# Recognizing a Kribbella immunity protein with a minibinder

The site on this Immunity protein 35 domain-containing protein from Kribbella mixes aromatic rings and prolines with a glycine-rich loop and a helix bearing acidic side chains. A binder must cover the nonpolar surface while accommodating exposed backbone and charge.

Target sequence: MRLTDARAAAATFLESIEPPGEPLRLATDDEHVADVGWAWVFAWSTAQWFDTGEGHPPLGGGPIVVVKSTRDTWMLGSATPYEEQLKVYAAERGLEHTDPGAEAATELAAWLTAQGPVTVTPADLATWRRRDVGDWWLFEMPGITDTMFLVGEAVVYEFHPSRMSVDEALAAAGGTG

Starting binder, 72 residues: MKKIKVEYASKWFPNPLIVVYVYLDNGTLITIFIYKDGKTIKYIVFIYDENGEEIYEEEEITEEEFKELLRQ

The two are predicted to dock like this:
Amino acid sequence: MRLTDARAAAATFLESIEPPGEPLRLATDDEHVADVGWAWVFAWSTAQWFDTGEGHPPLGGGPIVVVKSTRDTWMLGSATPYEEQLKVYAAERGLEHTDPGAEAATELAAWLTAQGPVTVTPADLATWRRRDVGDWWLFEMPGITDTMFLVGEAVVYEFHPSRMSVDEALAAAGGTG
Amino acid sequence: MKKIKVEYASKWFPNPLIVVYVYLDNGTLITIFIYKDGKTIKYIVFIYDENGEEIYEEEEITEEEFKELLRQ
Repeated sequence: MRLTDARAAAATFLESIEPPGEPLRLATDDEHVADVGWAWVFAWSTAQWFDTGEGHPPLGGGPIVVVKSTRDTWMLGSATPYEEQLKVYAAERGLEHTDPGAEAATELAAWLTAQGPVTVTPADLATWRRRDVGDWWLFEMPGITDTMFLVGEAVVYEFHPSRMSVDEALAAAGGTG
Repeated sequence: MKKIKVEYASKWFPNPLIVVYVYLDNGTLITIFIYKDGKTIKYIVFIYDENGEEIYEEEEITEEEFKELLRQ
């Protein structure tokens, strides 16, 4: 499940708990949207707080979790530390060993094999730094190579960070990628 | 003896706030949210039993009451 789909699920959930006359809004900045491997976790507050810096969310709750594999969506409660709630949920369902970006690594390995004379496996990519950047996984080729890859659904976009920022690459890849 | 955990909630909440968890020997959890409302610092308490069920409605406490909760 990609960030766009997860955000839509979290927004639908947030709307369902919205008090009358008090609009609620998901945070959209990178600091307040977390990828925990098996889920997306969304911070949120009142629209008033985002617009003015005044107000706060109803206390006693917490961020909204969207499970990547099941689309299960709920709000964390304040009766246990939030990190601990996530760990317990994952352990009960065998999710704590989910390899972040494993599907994207498989796609990238296949793409690289198709491009070059050398077969590349997902295991060959195990040491490559990677991060989820929403609807794409960003992979950094190790060493002094000036090469990165955005991996979407059945799409790989190669770029050089010395010539193009990640944000510029995302815009280019999201066009007709 | 009380066990105390402090969490800076910057990744869980867009509002700047701190969460303090006070674990009592009887299994009661006191969760304290600390945030700035204008120029005033607010302390909001939730109290849960050992099963995670809320015992009381949320309550605002004073800074002195907060300090007393942290005393071992």

All structures and binding changes here are computational predictions, not experimental observations.

## K11A and L29M

Binder K11 forms a salt bridge with target E83, and binder L29 rests against target A79. What K11A and L29M do is sharply reduce predicted binding. No reliable pose emerges. Alanine cannot make the salt bridge, a plausible cause, though L29M may contribute.

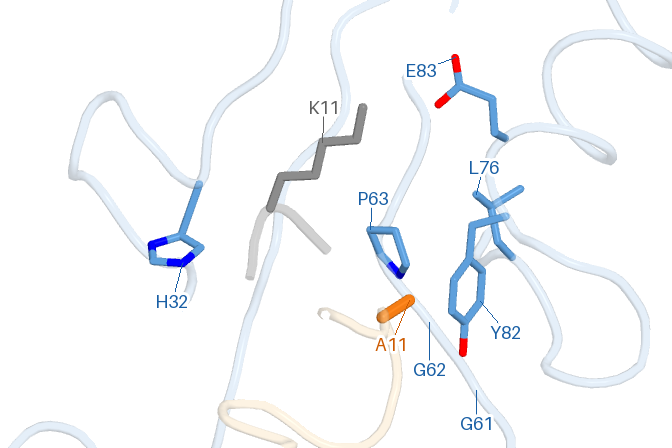
K11A, overlaid on the earlier pose near target Y82 and E83, with the old side chain gray, the new orange and the target blue. Here and below, any dashes link polar atoms that lie close in one sampled model; the text follows the consensus of the predictions, so the two can differ.

## E7R, L29F and F33W

Binder E7 grazes target P81 and Y82, L29 meets target A79, and F33 covers target L59 and S78. Together these edits push predicted binding downward. R7 lies against target P81, F29 retains A79 and W33 adds G60, but binder T31 loses its hydrogen bond to the target S78 backbone. The larger side chains may displace their neighbors.

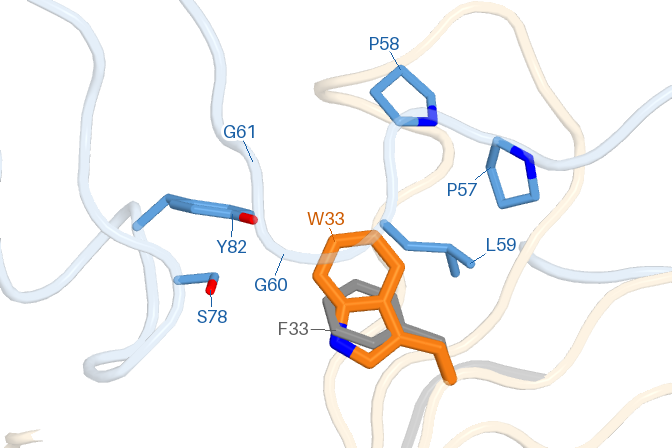
F33W near target L59, G60 and S78, with the old binder overlaid on the new pose.

## W12Y and Y35M

Binder W12 sits among target V41, P63, Y82, E83 and L86, while Y35 lies against target H56 and L59. This mutant is predicted to engage the target more strongly than the starting design, and both edits are carried forward. Y12 keeps all five neighbors and hydrogen-bonds to target E83, while M35 retains both partners. Tyrosine plausibly suits a nonpolar pocket with an acidic rim, although neither edit is tested alone.

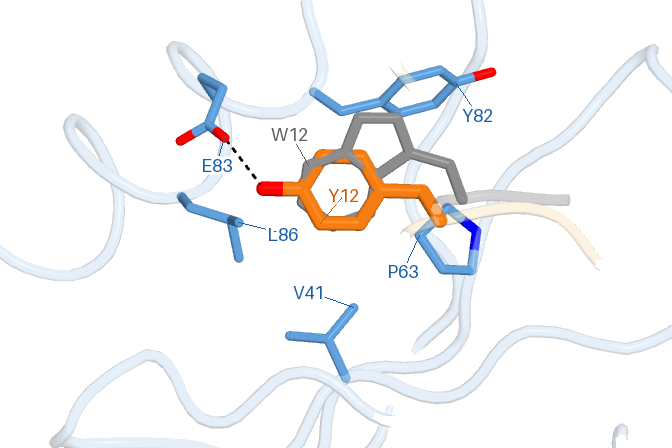
W12Y among target V41, P63, Y82, E83 and L86.

## E7Q, A9E and Y12F

In the best design so far, binder E7 hydrogen-bonds to the backbone of target Y82 and E83, despite the latter's like charge. Binder A9 brushes target Y82, and Y12 bonds to E83. The three edits greatly reduce predicted binding. Q7 makes no lasting contact, E9 leans on target Y82, and F12 loses the hydrogen bond and target L86. Losing polar anchors probably outweighs the added packing.

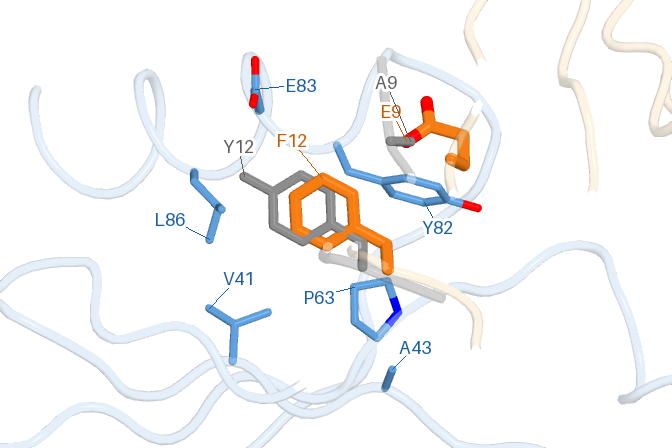
Y12F and A9E near target P63, Y82, E83 and L86.

## E7K and L17Y

Binder E7 holds the backbone at the start of the target's acidic helix, and L17 only skims target L59. This pair pushes predicted binding steeply downward, leaving no dependable pose. Lysine might seem a natural partner for nearby glutamates, but it cannot accept hydrogen bonds from backbone amides. The effect of L17Y is unresolved.

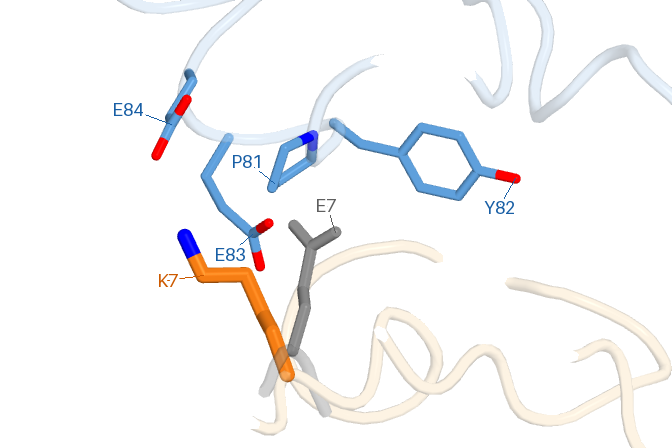
E7K beside target P81, Y82, E83 and E84.

## K42R, F46G and Y48R

Binder K42 hardly reaches target G55, F46 covers target L59 and G60, and Y48 lies against target S78 and A79, hydrogen-bonding to the serine. The mutant is expected to bind far more weakly than the best design so far. Its placement is uncertain. Removing two rings from one strand probably strips the target's loops of a broad packing surface.

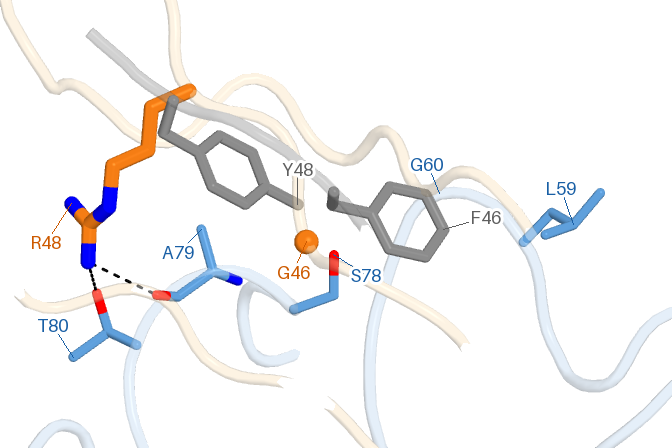
Y48R and F46G near target L59, G60, S78 and A79.

## K5L and Y48F

Binder K5 pairs with target E84, and Y48 hydrogen-bonds to target S78. These edits cut predicted binding substantially. L5 merely brushes target P81, while F48 still packs against S78 and A79. A salt bridge and a hydrogen bond vanish together, so this mutant alone cannot show which matters.

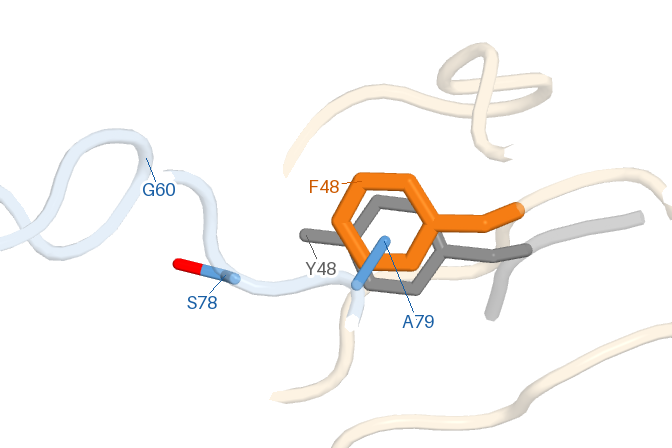
Y48F beside target G60, S78 and A79.

## E7K, Y12F and P14L

Binder E7 bonds to the target's helix backbone and Y12 to target E83. Binder P14 nestles among target W44, W49, F50 and P57, its backbone bonded to H32. The combination drives predicted binding far down, and no convincing pose is found. Besides the lost polar groups, replacing proline may loosen a loop shaped to fit those rings.

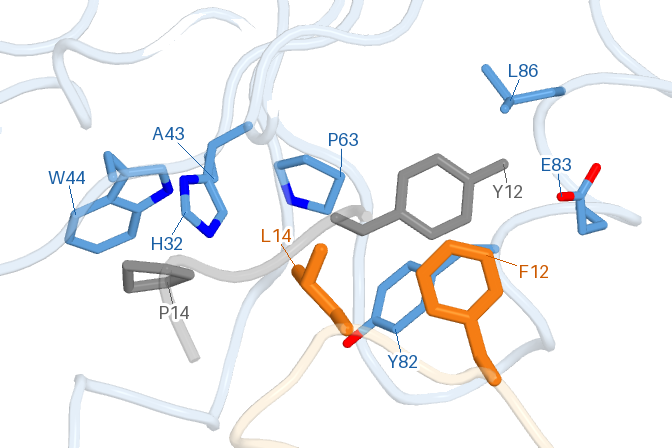
Y12F and P14L, overlaid on the earlier pose near target H32, W44, Y82 and E83.

## L29I, F46Y and Y48F

Binder L29 touches target A79, F46 covers target L59 and G60, and Y48 bonds to target S78. This mutant is predicted to bind more strongly than the best design so far, and all three edits are kept. Each new residue retains its packing partners, and binder Y21 gains target A79, so a subtly better fit may be responsible. The hydroxyl at 48 is dispensable here, suggesting that K5L caused the earlier loss.

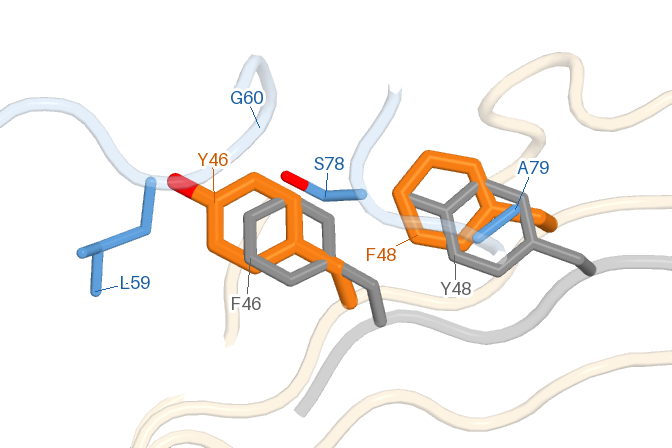
Y48F and F46Y against target L59, G60, S78 and A79.

## K11E, F13Y and Y21F

Binder K11 pairs with target E83, F13 touches target L59 and Y82, and Y21 spans target A79 to P81. These edits lower predicted binding drastically. F21 keeps its partners and Y13 adds hydrogen bonds to target H32 and Y82, but the salt bridge and binder E7's backbone bonds disappear. Charge reversal near the acidic helix is a likely culprit.

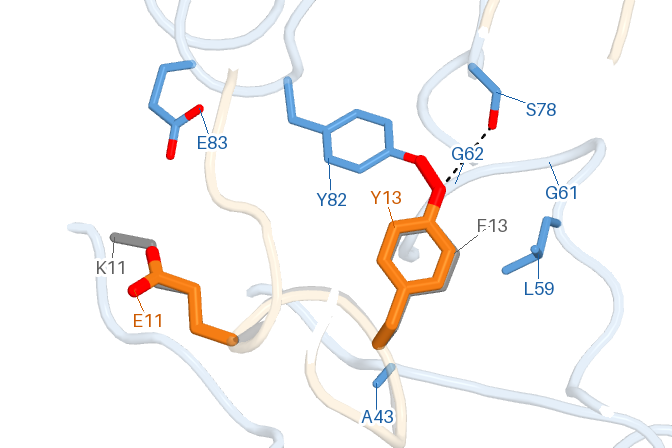
F13Y and K11E near target L59, Y82 and E83.

## E7K and G52I

Binder E7 grips the backbone of target Y82 and E83, while G52 scarcely meets target A79. The two edits send predicted binding sharply downward. Again a K7 mutant has no trustworthy pose, which implicates the lysine, though isoleucine could also strain a loop built around glycine.

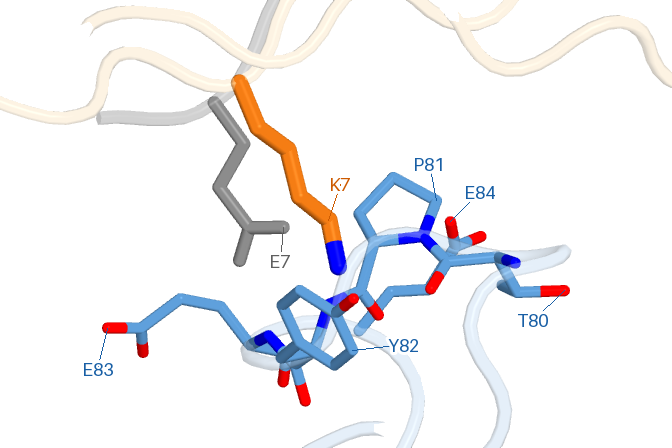
E7K, overlaid on the earlier pose near target P81, Y82, E83 and E84.

## K11Y and M35L

Binder K11 bridges to target E83, and M35 contacts target H56 and L59. The mutant engages the target much less strongly in the model than the best design so far. Y11 only grazes target S78, L35 loses target L59, and binder Y12 lets go of target E83. Weaker anchoring to that glutamate may explain the drop.

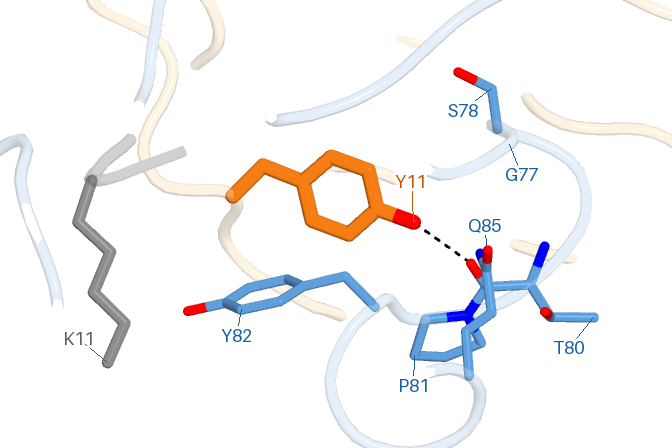
K11Y near target S78, P81 and Y82, with the old binder overlaid on the new pose.

## E7H and F13M

Binder E7 bonds to the target's helix backbone, and F13 packs against target L59 and Y82. The effect of these edits is a large fall in predicted binding. M13 keeps both partners, but H7 barely reaches target E83, and binder K11's salt bridge breaks. The polar contacts along this helix may depend on one another.

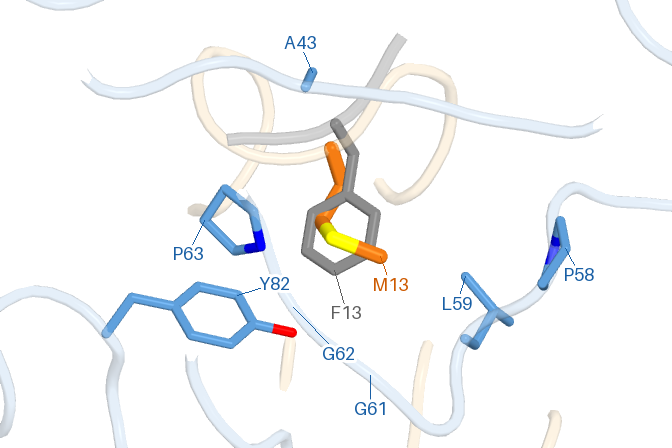
F13M near target L59, G62, P63 and Y82.

## N15M, Y46N and E58M

Binder N15 touches target W49 and P57, Y46 covers target L59 and G60, and E58 hydrogen-bonds to target H56. These edits push predicted binding down. M15 preserves its contacts, but N46 makes only glancing ones and M58 none that last. The lost ring, the lost hydrogen bond or both could account for this.

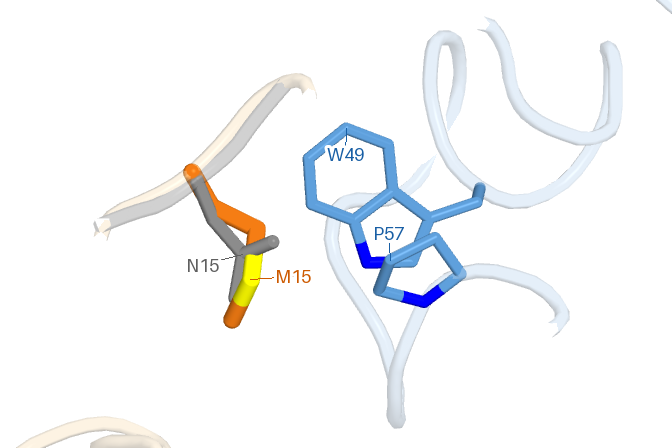
N15M beside target W49 and P57.

## E7Y, M35S and F48H

Binder E7 holds the target's helix backbone, M35 meets target H56 and L59, and F48 lies on target S78 and A79. This mutant is expected to bind far less strongly than the best design so far. Y7 keeps only target P81, while S35 and H48 lose steady contact. Three separate patches weaken at once, probably compounding the damage.

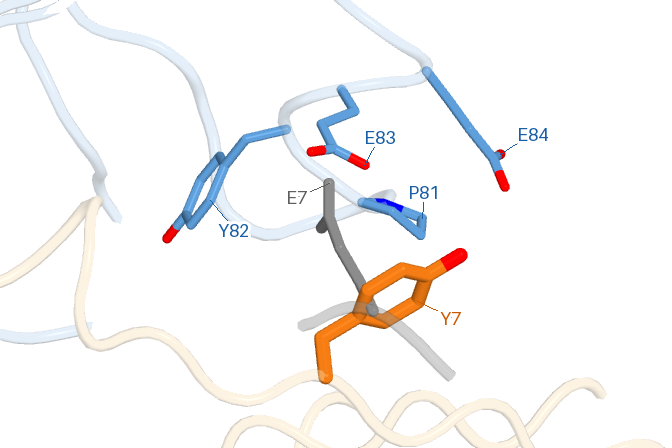
E7Y near target P81, Y82, E83 and E84.

## The final design

The best design overall carries W12Y, L29I, Y35M, F46Y and Y48F. It has a confidently modelled interface and is predicted to bind far better than the start.

Final sequence: MKKIKVEYASKYFPNPLIVVYVYLDNGTIITIFIMKDGKTIKYIVYIFDENGEEIYEEEEITEEEFKELLRQ

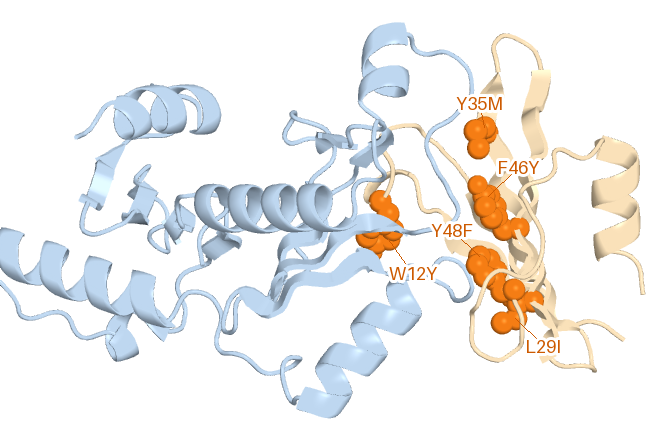
The final complex, with the target pale blue, the binder pale orange and the changed side chains as orange spheres.

## What this target wants

At the acidic helix, the predictions favor binder lysines at 5 and 11 for target E84 and E83, glutamate at 7 for the exposed backbone, and tyrosine at 12 for the pocket beside E83. Binder F13 and P14 supply packing against the target's aromatic residues.

Across the target's loops, the predictions favor binder rings at 21, 33, 46 and 48, with isoleucine at 29 and methionine at 35. They disfavor small or polar replacements for the rings at 46 and 48, removal of either lysine, and a positive charge at 7. Because every mutant combines edits, these preferences remain inferences.